# Designing a minibinder for a GNAT acetyltransferase

The target is an acetyltransferase (GNAT) family protein from Planctomycetota.

Target sequence: MTDNHAIHIEIIPHTIPWPPQANELFGRDAIRFIPTIPTTHDQSTNLSTEPPLPHLIGFFENNTLIAGLLYLQFNDHAAIHHLIIPPQHRGKGIAGSLLRRAISFAESHNATYLLTTAGFGCHDHINLYTRLGFQSTSDHAPYIMIKTL

Starting binder: MNKYEMLNLIFNFLAKYPKDKKEKEKKQSAAIKESNRLIKKFEKTGDEDELIELFVESAFKINKDDLKEEEKEEFKKAAKDFIKSLFKLFDKN

In silico complex, binder last:
Amino acid sequence: MTDNHAIHIEIIPHTIPWPPQANELFGRDAIRFIPTIPTTHDQSTNLSTEPPLPHLIGFFENNTLIAGLLYLQFNDHAAIHHLIIPPQHRGKGIAGSLLRRAISFAESHNATYLLTTAGFGCHDHINLYTRLGFQSTSDHAPYIMIKTL
Amino acid sequence: MNKYEMLNLIFNFLAKYPKDKKEKEKKQSAAIKESNRLIKKFEKTGDEDELIELFVESAFKINKDDLKEEEKEEFKKAAKDFIKSLFKLFDKN
């Protein structure tokens, strides 16, 4: 009988409670920052206020969230934020697995592009994003990076 | 341009790499407050040059203790370039 060392990726919408490990992974304040759905538009603003549909894309080991990203679905695109792999879980292809799942999810939801940020220093996913078809929008780090779908 | 997209992009820059777990939560809390303040002001005025100036000030304020003296001017330039690339993104799309 094989060890019950199950690995899986799960996409959890904001409407379902996220695992308690998400607070430690992303920080409690960052999670609370994710908007709820508003009831009306404010006509006095200079910005669209349509909230995105937030999802946690999590990498689970034995039903414990050990790494993940925040996926924000907008009308015509999606954004990847807070891709976090704790140091003890790096070097195992987890970031690539999470990003490939996010790309597949975006494609199945007819997003025209994905955006993310990179180049913030010591744990840098620039080369991984580039291999996955993301391109920087500027000449110098840190970048906003875009993948056309 | 979507408010929540700007909030998340601004937050990501303001809350970059803390020294330890305790500083991570403190920096995130400050970054959320500043992101909300910046976006609230921009919602009202639509003034891109003002947002650029305020963003660089906020980014430096939050992160200055993590910077060596020789890194400070490069950091301010990086913050300015980041927020400008945000506006370029939305001008093209």
């Amino acid at each position: 009988m094989t060890d019950n060392h199950a690995i899986h990726i799960e996409i959890i919408p904001h409407t379902i409670p996220w695992p308690p490990q998400a607070n430690e992974l992303f920080g409690r304040d960052a999670i609370r920052f994710i908007p709820t759905i508003p009831t009306t538009h404010d006509q006095s603003t200079n910005l669209s206020t349509e909230p995105p549909l937030p999802h946690l894309i999590g990498f689970f080991e034995n039903n414990t969230l050990i790494a993940g990203l925040l996926y924000l679905q907008f009308n015509d695109h999606a954004a990847i934020h807070h891709l976090i792999i704790p140091p003890q879980h790096r070097g195992k292809g987890i970031a690539g697995s999470l990003l490939r799942r996010a790309i597949s999810f975006a494609e199945s939801h007819n997003a025209t592009y994905l955006l993310t940020t990179a180049g913030f220093g010591c744990h840098d996913h620039i080369n991984l994003y580039t291999r996955l078809g993301f391109q920087s929008t500027s000449d110098h780090a840190p970048y906003i990076m875009i993948k056309t779908l | 341009m979507n408010k929540y997209e700007m909030l998340n992009l601004i937050f990501n820059f303001l809350a970059k790499y803390p020294k330890d777990k305790k500083e991570k939560e403190k920096k995130q809390s400050a970054a959320i407050k500043e992101s909300n303040r910046l976006i609230k002001k921009f919602e009202k005025t639509g003034d891109e040059d003002e947002l650029i100036e305020l963003f660089v000030e906020s980014a430096f304020k939050i992160n200055k203790d993590d910077l060596k003296e020789e890194e400070k001017e490069e950091f301010k330039k990086a913050a300015k370039d980041f927020i400008k690339s945000l506006f370029k993104l939305f001008d093209k799309n």

All structures and outcomes here are predicted by a model, and none has been tested in an experiment.

## Helix 2 and the target's F33 and L47

What do K24L and I32T, both in the binder's helix 2, do to the starting design?

Prediction: They are predicted to be very harmful, leaving the model unsure where the binder sits. K24 only grazes the target's L25, but I32 rests against its D29 and F33. Smaller, polar threonine may cover that phenylalanine poorly, though either mutation could be responsible. The starting design remains the incumbent, the best so far.

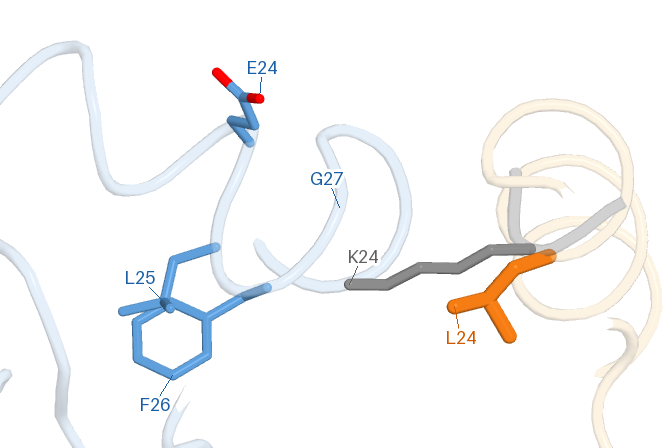
K24L near the target's L25 and F26, with the variant laid onto the earlier pose; in close-ups, old side chains are gray, new ones orange and target residues blue. Here and below, any dashes link polar atoms that lie close in one sampled model; the text goes by what most predictions agree on, which may be fewer bonds.

How about N36L and F42N, further along that helix?

Prediction: Predicted binding is far weaker, and no reliable pose emerges. The binder's N36 hardly reaches the target's F33, while F42 lies against the target's L47. Asparagine at 42 probably gives up a useful hydrophobic contact.

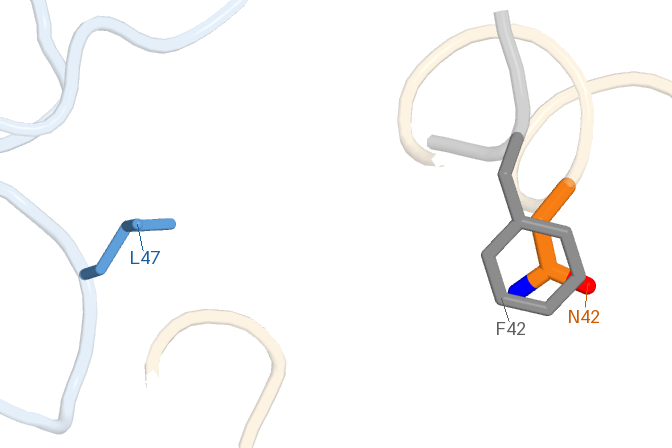
F42N beside the target's L47.

## Helix 1 and the target's histidines

What happens when N36L is paired with E5F in helix 1?

Prediction: This design is much less likely to bind, by the model, which cannot place it with confidence. The binder's E5 touches the target's F74 and hydrogen-bonds to H77, a bond phenylalanine cannot make. N36L is shared with the previous design, however, and could account for both results.

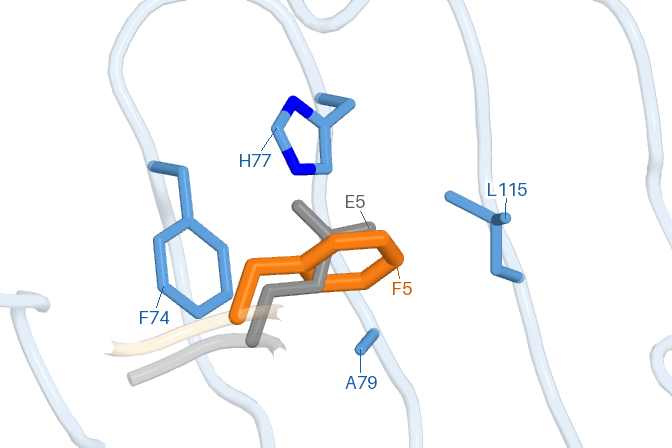
E5F among the target's F74, H77 and L115.

How does the binder respond to L9M in helix 1 and K77R in helix 4?

Prediction: Predicted affinity decreases sharply, and the pose becomes uncertain. The binder's L9 nestles against the target's H81 and I144, while K77 merely brushes H140. Flexible methionine may fit less snugly than branched leucine, but the contacts offer little to explain so large a drop.

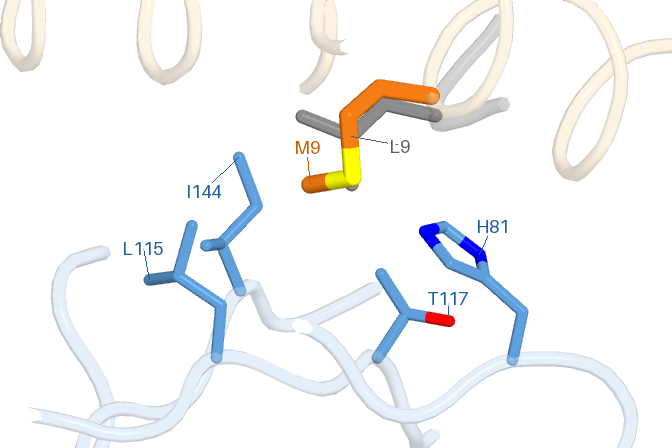
L9M with the target's H81, L115, T117 and I144.

What comes of N12E in helix 1 with Q28R in helix 2?

Prediction: The pair outperforms the incumbent in silico, and both mutations are carried forward. The binder's N12 hydrogen-bonds to the target's H81 and H82. E12 keeps the H81 bond, leans against that ring and bonds to T117 in place of H82, plausibly thanks to its longer reach.

The binder's Q28 bonds to the backbone of the target's F26. Arginine instead forms a salt bridge with D29, at the price of approaching the target's own positive R28. Elsewhere, binder Y17, K19 and N93 gain contacts with target P142, G121 and Y113, while E5 loses H77. Neither mutation can be credited alone.

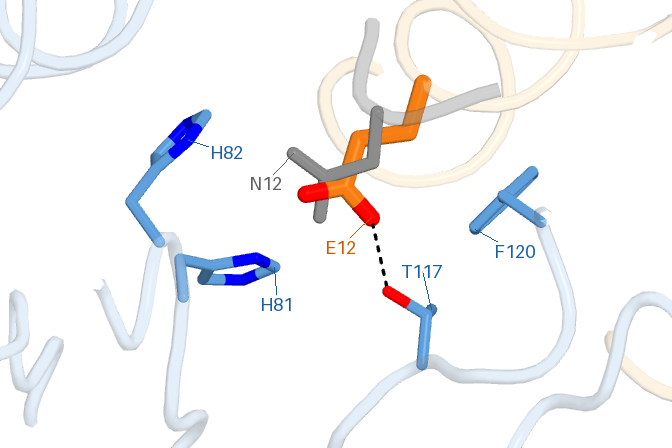
N12E with the target's H81, H82, T117 and F120.

## Helix 4 and the target's strand around I144

What is the effect of F11Y in helix 1 and S85Q in helix 4?

Prediction: Predicted binding is stronger, and this design becomes the incumbent. The binder's F11 sits against the target's D29 and F33. Tyrosine gives up the F33 contact, but adds a hydroxyl and a hydrogen bond to D29.

The binder's short S85 scarcely meets the target. Glutamine stretches across target S138, Y143 and I144 and hydrogen-bonds to the backbone of P142 and I144. An amide can both donate and accept hydrogen bonds, which suits exposed backbone. Either mutation may supply the gain.

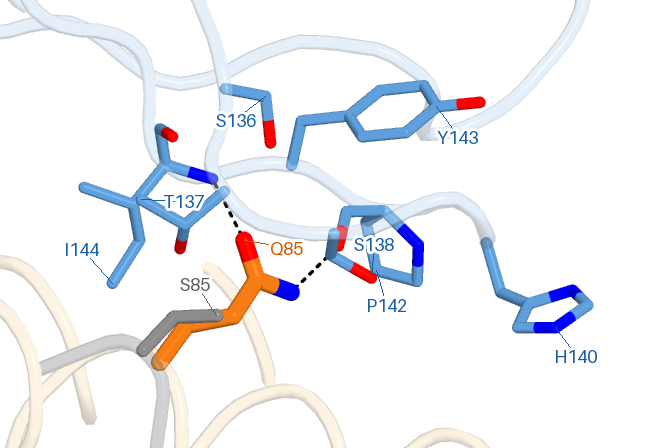
S85Q with the target's S138, P142, Y143 and I144.

Where do S35N in helix 2 and F82Y in helix 4 take the design?

Prediction: It underperforms badly in silico, with no trustworthy pose. The binder's S35 has no lasting contact in the incumbent, whereas F82 fits among the target's T117, F120, P142 and I144. That largely nonpolar patch may have no room or partner for a hydroxyl, though S35N could also contribute.

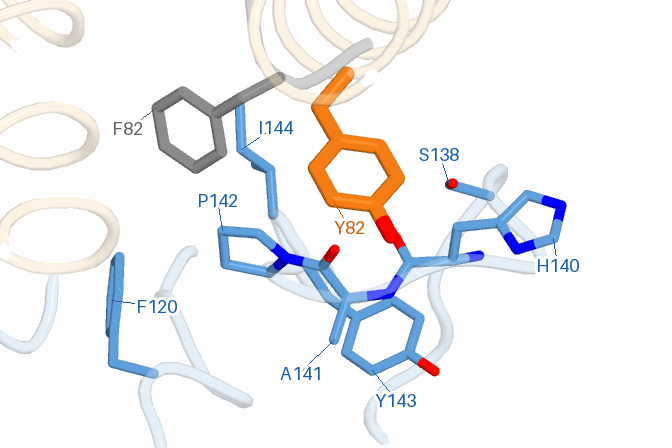
F82Y near the target's F120, P142 and I144, with the variant laid onto the earlier pose.

## The target's long loop around L47

What do S35A and E43L, both in helix 2, change?

Prediction: Predicted affinity decreases greatly. Neither serine nor alanine at binder position 35 holds a contact. The binder's E43 skims a mostly polar loop that includes the target's T40, Q43 and T45, while leucine settles against D42 and L47. A greasy side chain may suit those surroundings poorly. Farther away, the binder's K16 loses a hydrogen bond to target H82, and K19 leaves G121.

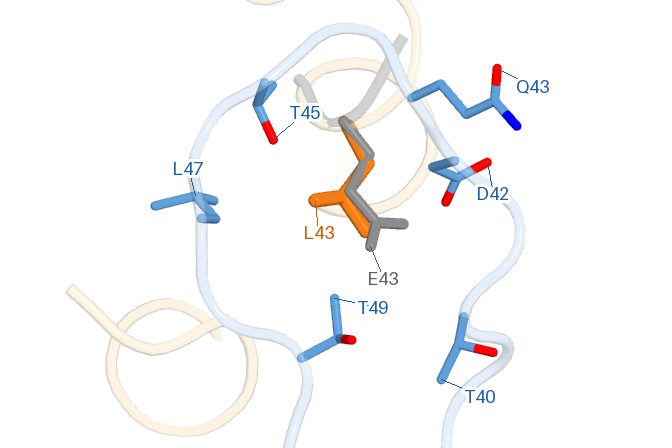
E43L beside the target's T40, D42, Q43 and L47.

Do K3R and E5Q, at the start of helix 1, make a difference?

Prediction: Together they are predicted to be harmless but no improvement, so the incumbent stays. Like lysine, the binder's R3 touches target T49 and bonds backbone to backbone with S48, and it also reaches L47. Q5 keeps the contacts with target F74 and L115 but drops the H77 hydrogen bond that E5 has regained in the incumbent. That bond therefore looks dispensable, unless R3 compensates.

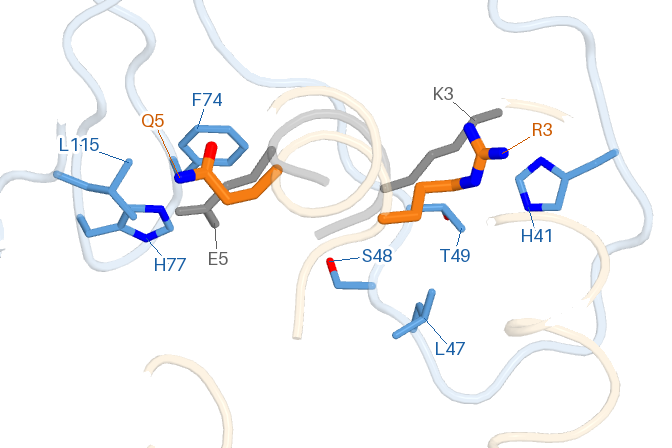
K3R and E5Q with the target's L47, S48, T49, F74 and H77.

What about Y4M and Y11K, both in helix 1?

Prediction: The binder is far less likely to bind, by the model, and its placement is unresolved. Its Y4 lies along the target's T49, E50, P51 and P52, and aromatic rings stack well on proline. Methionine removes that flat surface. Lysine at 11 could in principle pair with target D29, but it too discards a ring.

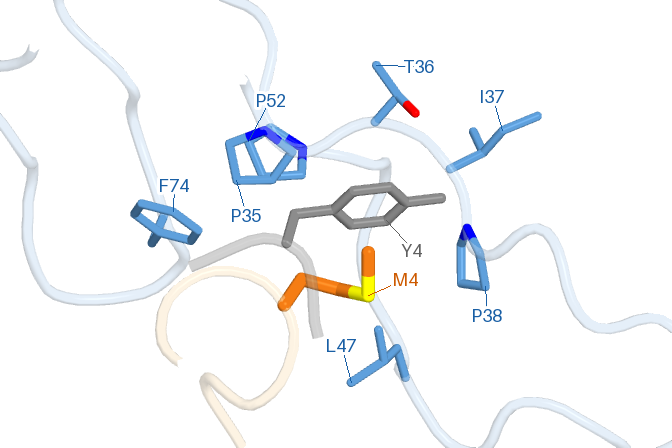
Y4M with the target's P35, P38, P52 and F74.

## The target's D29, H82 and the flanking contacts

How do Y11E in helix 1 and K44E in helix 2 fare?

Prediction: Predicted binding is much weaker. The binder's E11 leaves target D29, perhaps repelled by the like charge, and forms a salt bridge with R32. E44 loses the backbone hydrogen bond that K44 makes to target S44, and the binder's K16 and N2 lose their bonds to target H82 and S48. A new salt bridge does not guarantee a better design.

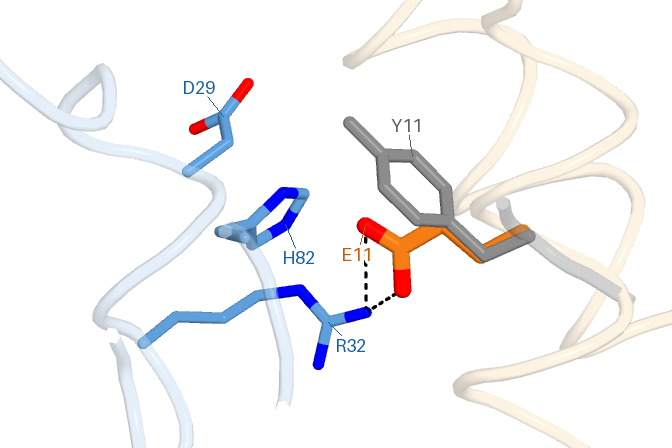
Y11E with the target's D29, R32 and H82.

What follows from M6T and K16L in helix 1?

Prediction: These mutations are predicted to be strongly harmful, and the model settles on no dependable pose. The binder's M6 covers the target's L47, which short threonine may not reach. K16 lies against target F120 and hydrogen-bonds to H82. Leucine could mimic the greasy stem of lysine, but not its polar tip.

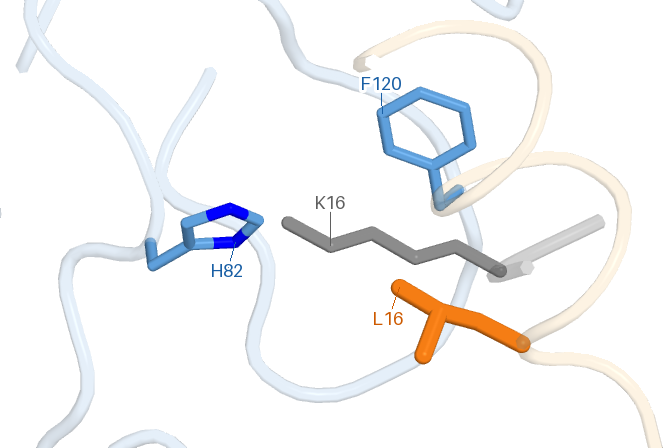
K16L near the target's H82 and F120, with the variant laid onto the earlier pose.

How does helix 4 take Q85T and L89P?

Prediction: Predicted affinity decreases, though less steeply than in the last design. The binder's T85 touches target T137 and I144 but lacks glutamine's bonds to the backbone. L89 rests on target L115 and I146, while proline holds neither and may distort the helix. New contacts from binder D81 to target H140 and from F90 to Y113 apparently do not make up the loss.

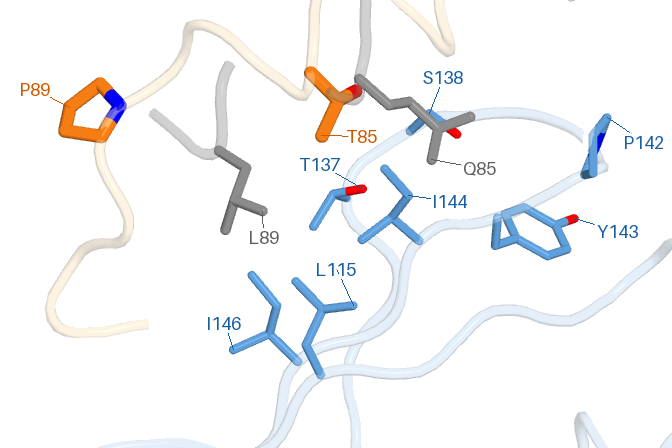
Q85T and L89P with the target's L115, T137, P142, I144 and I146.

What happens with Y11H in helix 1 and K44R in helix 2?

Prediction: The design underperforms by a wide margin in silico, and its pose is in doubt. Histidine is shorter than the binder's Y11 and may not reach target D29. Arginine keeps the charge of K44, whose bond to target S44 uses the backbone. Position 11 is thus the likelier cause, though it is never changed alone.

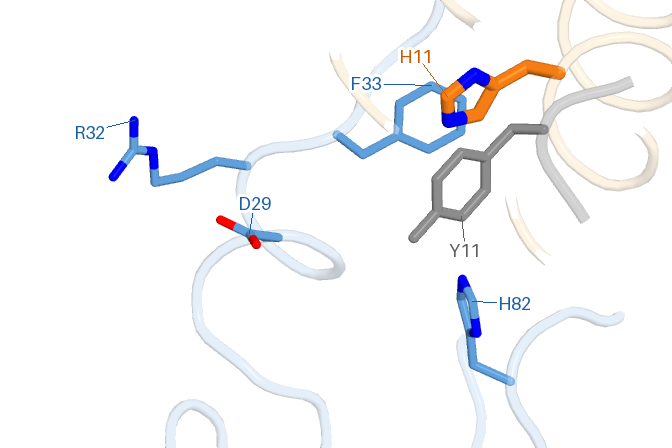
Y11H with the target's D29, R32, F33 and H82.

What do Y17F, in the loop after helix 1, and S35Y in helix 2 do?

Prediction: Predicted binding is far weaker, and the binder shifts on the target. Its Y17 touches target F120 and P142, but F17 holds no contact. Y35 reaches target F33 and P35, which serine does not, while binder M1 and N2 lose their hold around L47 and S48. The bulky new ring may push the binder out of register.

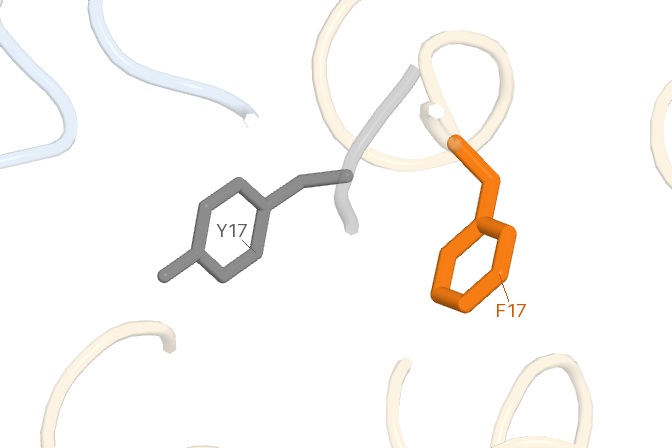
Y17F, with the old binder laid onto the new pose and no target residue close enough to draw.

## The whole interface

The best design carries F11Y, N12E, Q28R and S85Q. Its predicted binding is far stronger than that of the starting design, and the model is confident in its interface.

Final binder: MNKYEMLNLIYEFLAKYPKDKKEKEKKRSAAIKESNRLIKKFEKTGDEDELIELFVESAFKINKDDLKEEEKEEFKKAAKDFIKQLFKLFDKN

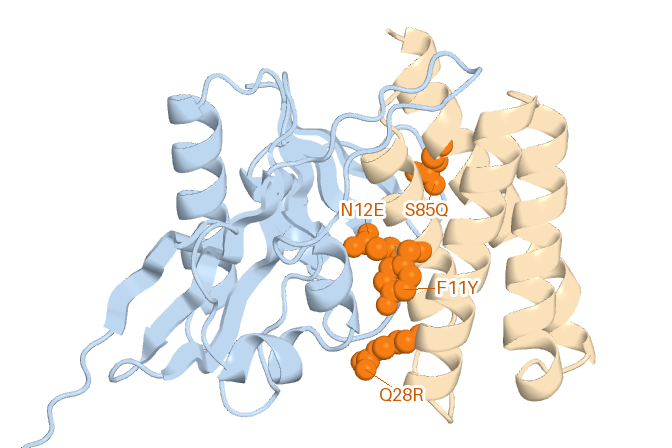
The final complex, with the target pale blue, the binder pale orange and side chains that differ from the start as orange spheres.

Because mutations come in pairs, preferences at single positions are inferences. The predictions favor hydrophobic binder side chains on the target's greasy patches: M6 and F42 on L47, Y4 along P51 and P52, L9 and F82 around I144, and L89 on L115 and I146.

Between those patches, they favor polar groups with enough reach: binder Y11 to target D29, E12 to H81 and T117, K16 to H82, and Q85 to the backbone of P142 and I144. Binder Y17 adds a ring against target F120 and P142, and the binder's first residues pair with the backbone of S48. Arginine at 28 is retained without a lasting contact of its own, while binder E25 forms a salt bridge with the target's R28.

The predictions disfavor designs that shrink the hydrophobic anchors or make them polar, put a charged residue or histidine at 11, or place proline in helix 4. Every design that replaces the binder's S35 also fares poorly, so even a residue without a lasting contact deserves caution.